A binder for the YcgL domain-containing protein Kkor_1397, from Kangiellaceae, must cover hydrophobic side chains spread over a helix, strands and loops, while satisfying the charges and backbone groups among them. Burying nonpolar surface is favorable, but burying a polar group without a partner is costly. Here the binder is a nanobody. All structures and effects described are computational predictions, assessed at the interface, and none is measured.

Target sequence: MMCSIYKSAKKPDTYLYVPYETDFEDLPEGLIQVWGEPELVMHLDLNERQSLALCDIAEVKAKLEEEGYFLQMPPSEEEIAQLIAGKK

Starting nanobody: DVQLVESGGGLVQPGGSLRLSCAASGFVSRIIYIGWFRQAPGKEREFIGAIRWSSGRTYYAVSEKGRFTISRDNSKNTLYLQMNSLRPEDTAVYYCAAVATLSDYEMSGLKNYWGQGTLVTVSS

Predicted starting complex, target first:
Amino acid sequence: MMCSIYKSAKKPDTYLYVPYETDFEDLPEGLIQVWGEPELVMHLDLNERQSLALCDIAEVKAKLEEEGYFLQMPPSEEEIAQLIAGKK
Amino acid sequence: DVQLVESGGGLVQPGGSLRLSCAASGFVSRIIYIGWFRQAPGKEREFIGAIRWSSGRTYYAVSEKGRFTISRDNSKNTLYLQMNSLRPEDTAVYYCAAVATLSDYEMSGLKNYWGQGTLVTVSS
């Protein structure tokens, strides 16, 4: 499953995942208006990975199939602490 | 790899202030979050706060309310913890810690790094 990953200057630390070659007009109304101008970070084949650094790869795949996008929000302070400490 | 070295700990009187430093070296561009923890004798390790390395945006533990300020100096790859209005219950070993990517590209795996710790003693 090939996807494109975008970032936003307006909403730092958020990332938008979409299927490769997604037409942004197919996304929920107002998403780009609220989230901001997308800036491409990379293309990624999710089938070539076991995990993602900051989110659950299985959740991303499911959201792309079900909704046509996945919006990664910044982690909470508690989640940041767990990431830094390395505990689950 | 990334290396973290804390400094600036010591003995301080109640009501005093102290600034801790954490010098980061190695593949510092791979750091995602870097921050401070502390551990008092006989207690569990406690998160204080962190910075997102790329943006400089700060995050503080919900329990942390205004006495401590985290900042950075990117020209020196150094993270700071400014501690004000210190109390005896702030006595602890303070640790710098980071999470970084395994390689230079985003979305690779993660690795965790810890400094050796620096002792802060608050006593009259």
């Amino acid at each position: 499953m090939m996807c494109s990953i975008y970032k936003s200057a307006k909403k730092p630390d958020t990332y938008l995942y979409v299927p490769y070659e997604t037409d942004f007009e197919d996304l929920p109304e107002g998403l780009i208006q609220v989230w901001g101008e997308p800036e491409l970070v990379m293309h990624l084949d999710l089938n070539e990975r076991q995990s993602l650094a900051l989110c659950d790869i299985a959740e991303v795949k499911a959201k792309l199939e079900e909704e046509g996008y996945f919006l990664q929000m910044p982690p909470s302070e508690e989640e940041i602490a767990q990431l830094i400490a390395g505990k689950k | 790899d990334v290396q973290l070295v804390e400094s600036g700990g010591g003995l301080v009187q109640p009501g005093g202030s102290l600034r801790l430093s954490c010098a980061a070296s190695g593949f510092v561009s791979r750091i995602i979050y870097i921050g401070w923890f502390r551990q008092a004798p006989g207690k569990e390790r406690e998160f204080i706060g962190a910075i997102r390395w790329s943006s400089g945006r700060t995050y503080y533990a919900v329990s942390e309310k205004g006495r401590f300020t985290i900042s950075r100096d990117n020209s020196k790859n150094t993270l700071y913890l400014q501690m004000n209005s210190l109390r005896p219950e702030d006595t602890a070993v303070y640790y710098c810690a980071a999470v970084a990517t395994l390689s230079d590209y985003e979305m690779s795996g993660l690795k965790n790094y810890w400094g050796q710790g620096t002792l802060v003693t608050v006593s009259s």

Numbering runs sequentially along each chain, without an antibody scheme. At the start, binder Tyr33, Phe37, Phe47, Val99 and Trp114 gather around the target helix carrying Ile80 and Ile84, while binder Arg52 forms a salt bridge with target Asp13. Each mutant changes the best nanobody so far, called the incumbent, and is compared with it.

The first mutant has valine in place of Tyr59, valine in place of Glu106 and phenylalanine in place of Leu110. Tyr59, in CDR2, hydrogen-bonds to target Asp13 and rests on Ile80. In CDR3, Glu106 has no steady partner and Leu110 contacts target Ala53. With these changes, predicted binding stays about where it was, and the incumbent remains. Val59 meets target Glu77 and Ile80, Val106 grazes target Met42, and Phe110 covers target Ala53 and Leu54. Added packing may offset the lost hydrogen bond.

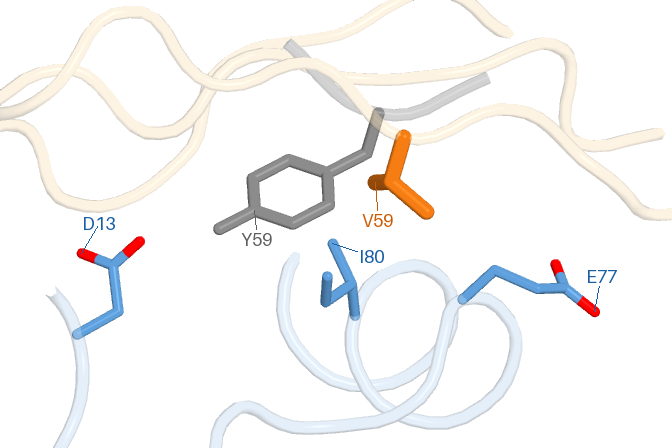
Valine in place of Tyr59, with the old side chain gray, the new one orange, and target Asp13, Glu77 and Ile80 blue. Each close-up shows one of several predicted models, with close polar atoms joined by dashes; the description keeps to bonds found in a majority of the models.

Next, CDR3 receives isoleucine in place of Val99, alanine in place of Gly109 and glycine in place of Leu110. Val99 lies against target Leu83 and Ile84, and Leu110 against target Ala53. Following these changes, the complex shows improved predicted binding, and all three are kept. Ile99 adds target Ala53 to its contacts, Ala109 and Gly110 skim the same loop, and binder Met107 gains target Ile5 and Met42. Less bulk at position 110 may let CDR3 settle closer, though no single change can be credited.

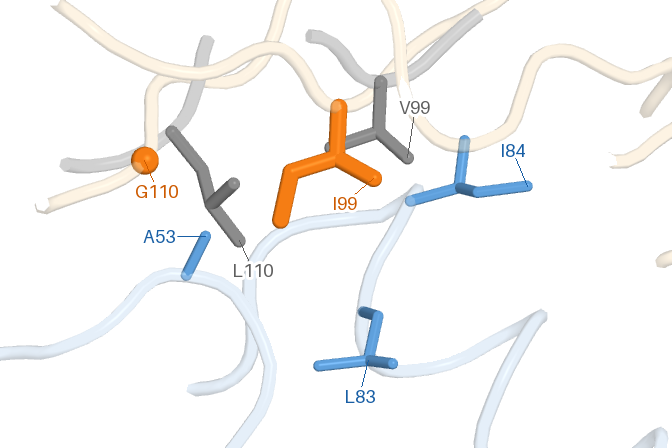
Isoleucine in place of Val99 and glycine in place of Leu110, with target Ala53, Leu83 and Ile84.

A mutant with threonine in place of Tyr33 alters a CDR1 residue that contacts target Leu54, Pro75, Ile80 and Ile84. It is predicted to be much the weaker binder and is discarded. No reliable bound arrangement emerges, probably because threonine cannot span the surface that the ring covers.

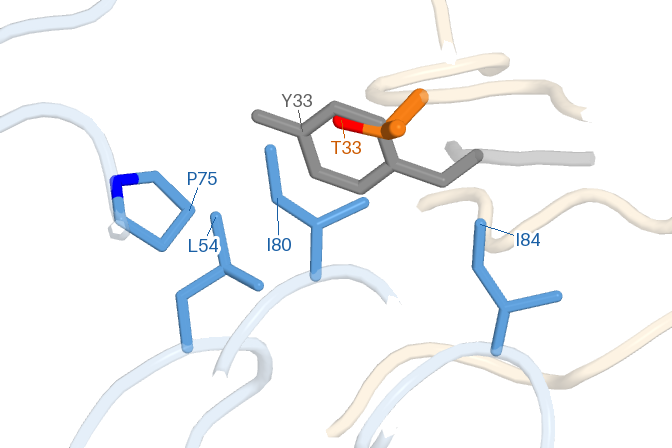
Threonine in place of Tyr33, with target Leu54, Pro75, Ile80 and Ile84.

Consider proline in place of Met107. This CDR3 methionine lies on target Ile5, Tyr15 and Met42, and its backbone hydrogen-bonds to target Arg49. Carrying proline, the nanobody is predicted to bind worse than the incumbent, so methionine stays. Pro107 touches target Ile5 and Tyr17 and makes a backbone hydrogen bond with target Ala53, which apparently fails to repay the lost contacts.

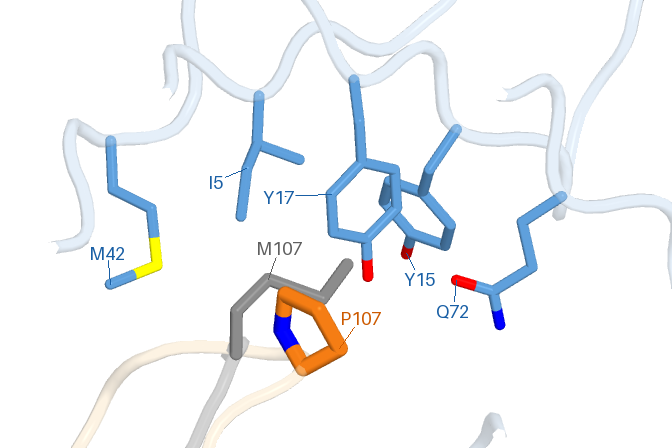
Proline in place of Met107, with target Ile5, Tyr15, Tyr17 and Met42.

Tyrosine in place of Gly110 puts a ring where the binder only brushes target Leu52 and Ala53. In short, worse binding is expected, and glycine stays. Tyr110 contacts target Ala53, but binder Ile99 loses that residue and binder Tyr33 loses target Leu54. The ring may prop the surfaces apart.

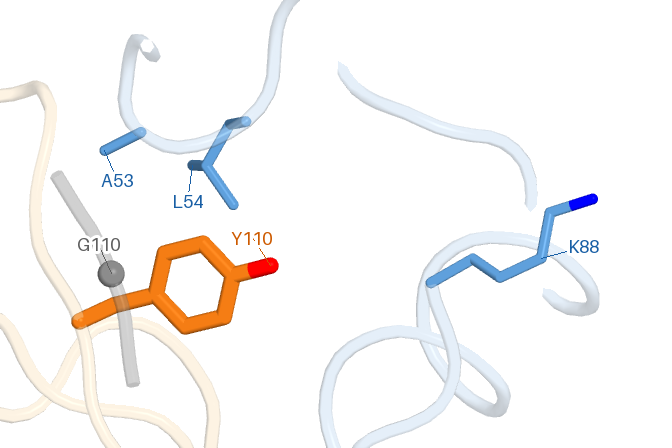
Tyrosine in place of Gly110, with target Ala53, Leu54 and Lys88.

Isoleucine in place of Met107 puts a branched chain at the position facing target Ile5, Tyr15 and Met42. When it comes to this change, predicted binding holds roughly level, and the incumbent stands. Ile107 keeps target Ile5 and Tyr15 while losing Met42 and the hydrogen bond to Arg49, suggesting that those lost contacts are dispensable.

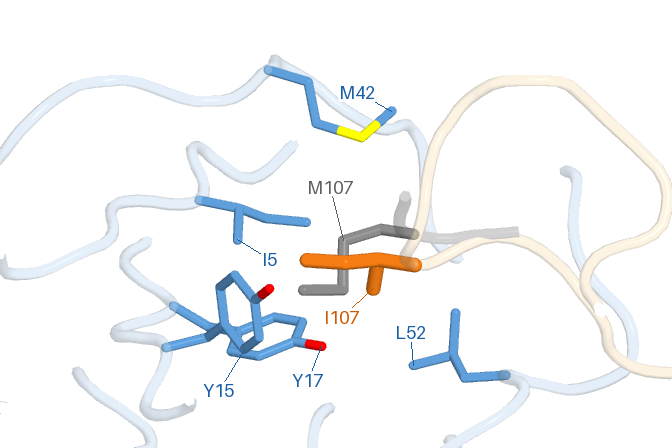
Isoleucine in place of Met107, with target Ile5, Tyr15 and Met42.

Another mutant combines tyrosine in place of Ile32, methionine in place of Ala97 and valine in place of Met107. Ile32, in CDR1, contacts target Leu54, while in CDR3 Ala97 grazes target Ile84 and Met107 covers the target's strands. Following these changes, the complex shows severely impaired predicted binding, and none is kept. The nanobody cannot be placed with confidence. Crowding is plausible, but the cause is not isolated.

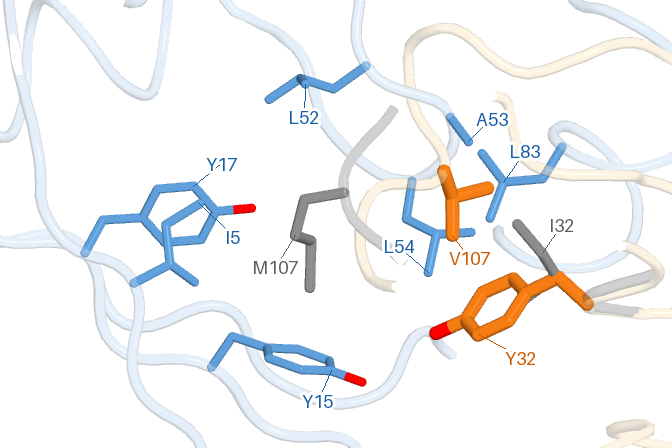
Valine in place of Met107 and tyrosine in place of Ile32, laid onto the earlier design's pose, with target Ile5, Tyr15, Leu54 and Leu83.

Leucine in place of Gly35 adds a side chain where CDR1 just reaches target Ile84. Toward the target, this mutant is by far the weaker binder in the prediction, and it is dropped. Its bound position is uncertain. Leucine may occupy space that the target helix needs.

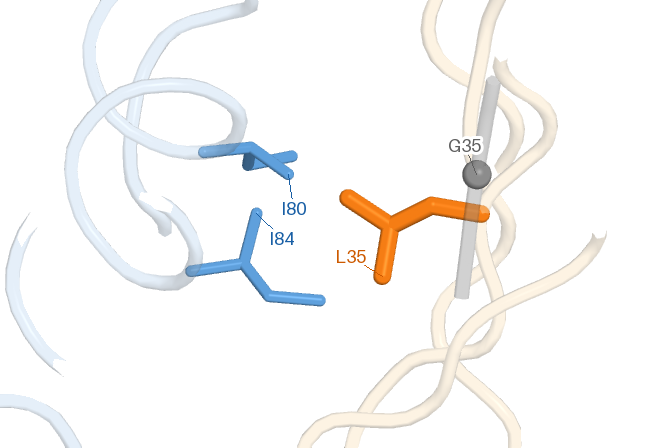
Leucine in place of Gly35, with target Ile80 and Ile84.

Now take tryptophan in place of Gly110, the residue lightly touching target Leu52 and Ala53. Carrying it, the nanobody is expected to bind worse than the incumbent, which remains. Trp110 lies across target Ser51, Leu52 and Ala53, but binder Tyr33, Ile99 and Met107 each give up packing. As with tyrosine, bulk here seems to displace other parts of the binder.

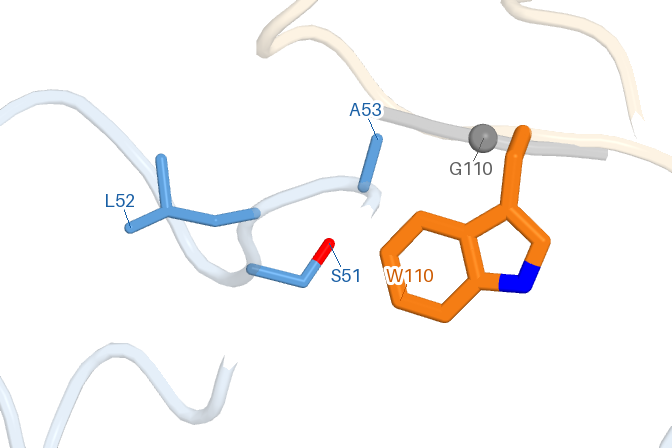
Tryptophan in place of Gly110, with target Ser51, Leu52 and Ala53.

Tryptophan in place of Asn112 replaces a CDR3 residue that hydrogen-bonds to the backbone of target Leu83 and Ile84. The prediction, briefly, is far worse binding, so asparagine stays. No dependable complex is obtained. The small amide probably caps the end of the helix in a way that an indole cannot.

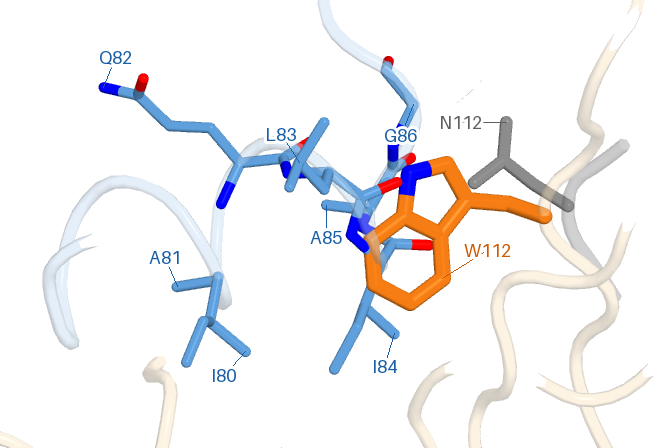
Tryptophan in place of Asn112, laid onto the earlier design's pose, with target Ile80 through Gly86.

Aspartate in place of Ser108 adds a charge where the CDR3 backbone hydrogen-bonds to that of target Ala53. With this change, predicted binding gets better, and the mutant becomes the incumbent. Asp108 keeps the backbone bond and forms a salt bridge with target Arg49, which releases the backbone of binder Met107. Binder Tyr105 also gains target Met42. The charge pairing is the likely source of the benefit.

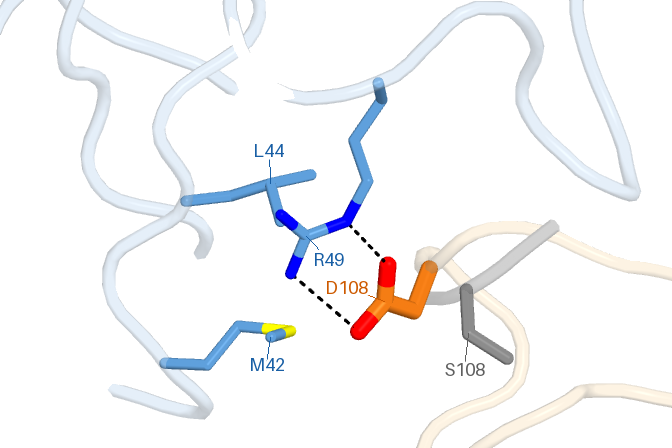
Aspartate in place of Ser108, with target Met42, Leu44 and Arg49.

The next mutant has tryptophan in place of Tyr59, methionine in place of Ala97 and tyrosine in place of Glu106. Tyr59 now rests on target Glu77 and Ile80, and Ala97 grazes target Ile84. Glu106 contacts target Tyr15 and Leu54, hydrogen-bonding to the former. Following these changes, modelled binding is greatly impaired, and all are rejected. There is no trustworthy structure to explain why. Met97 appears in both triple mutants that fare this badly, but is never tested alone.

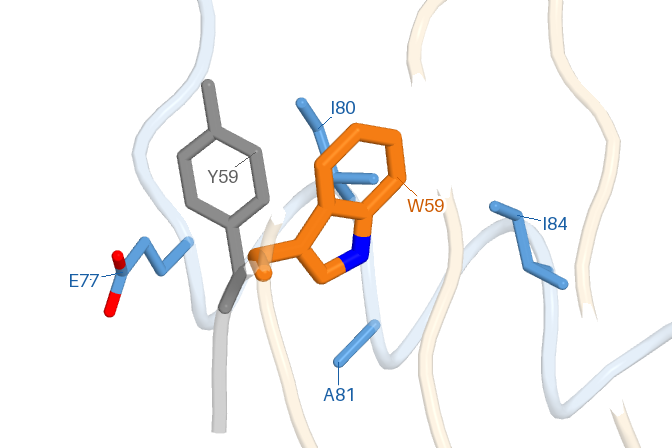
Tryptophan in place of Tyr59, with target Glu77, Ile80, Ala81 and Ile84.

Proline in place of Asn112 exchanges the amide bonded to the backbone of target Leu83 and Ile84 for a rigid ring. This mutant is predicted to be the weaker binder and is set aside. Pro112 makes only glancing contact with target Ile84, and binder Tyr33 no longer rests on that residue. The missing hydrogen bonds probably account for the decline.

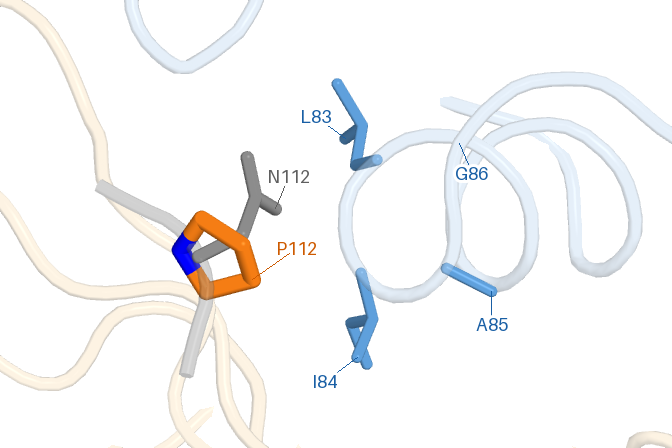
Proline in place of Asn112, with target Leu83, Ile84, Ala85 and Gly86.

Tryptophan in place of Ile32 enlarges the side chain lying on target Leu54. Carrying it, the nanobody is computed to bind far worse than the incumbent, and isoleucine stays. Trp32 reaches target Ala53, Leu54 and Leu83, but binder Tyr33 loses target Leu54 and Pro75, and binder Ile99 loses target Ala53. The indole appears to gain its contacts by crowding its neighbors.

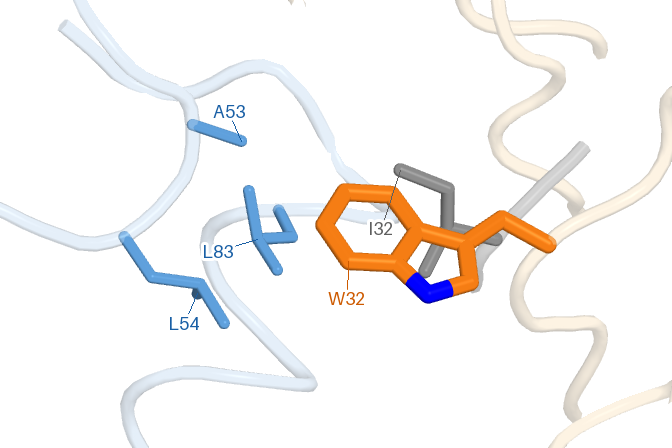
Tryptophan in place of Ile32, with target Ala53, Leu54 and Leu83.

Proline in place of Met107 comes up again, with the methionine now touching target Ile5, Tyr15, Val41 and Met42. In short, better binding is expected, and proline is kept. Pro107 holds target Ile5, Tyr15 and Val41, although binder Tyr33 loses target Leu54. Unlike the earlier proline, and like the tolerated isoleucine, it retains target Tyr15. Binder Asp108, the only sequence difference between the two proline mutants, may anchor the loop in a shape that proline can usefully stiffen.

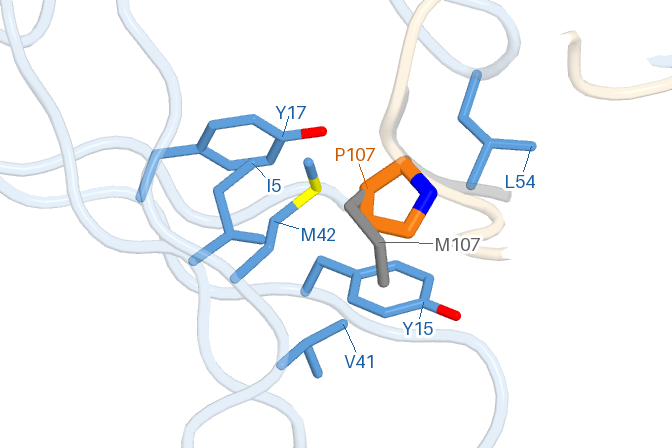
Proline in place of Met107, with target Ile5, Tyr15, Val41 and Met42.

Asparagine in place of Arg57 removes a CDR2 charge with no lasting target contact. Here predicted binding stays about where it was, and the incumbent is retained. Asn57 also finds no partner, which probably explains the indifference, although binder Tyr59 slips off target Glu77.

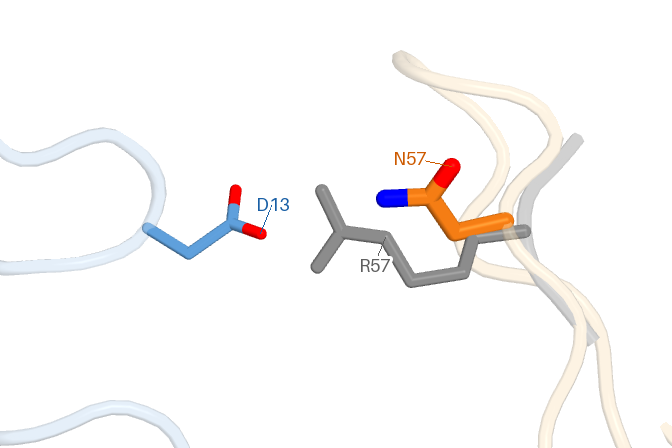
Asparagine in place of Arg57, with target Asp13.

The best design overall carries Ile99, Pro107, Asp108, Ala109 and Gly110. Its interface is confidently modelled, and its predicted binding is far better than that of the starting nanobody.

Final sequence: DVQLVESGGGLVQPGGSLRLSCAASGFVSRIIYIGWFRQAPGKEREFIGAIRWSSGRTYYAVSEKGRFTISRDNSKNTLYLQMNSLRPEDTAVYYCAAIATLSDYEPDAGKNYWGQGTLVTVSS

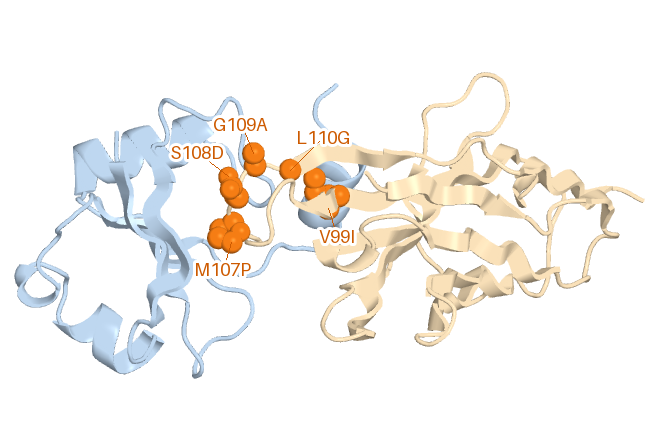
The final complex, with the target pale blue, the binder pale orange and the side chains that differ from the start as orange spheres.

The predictions favor a binder that surrounds the target helix with hydrophobic groups: an aromatic ring at position 33, an aliphatic chain at 99, and the framework's Phe37, Phe47 and Trp114, which are never varied here. Binder Ile32 covers target Leu54, and position 107 suits a nonpolar residue that reaches target Ile5 and Tyr15, with proline favored only alongside binder Asp108. The preferred polar groups have specific partners: Asn112 with the helix backbone, Asp108 with target Arg49, Arg52 with target Asp13, and Glu106 with target Tyr15.

The same predictions argue against shrinking Tyr33, giving up the hydrogen bonds of Asn112, or adding bulk at binder positions 32, 35 and 110. On this surface, a larger side chain can make contacts of its own while costing its neighbors theirs.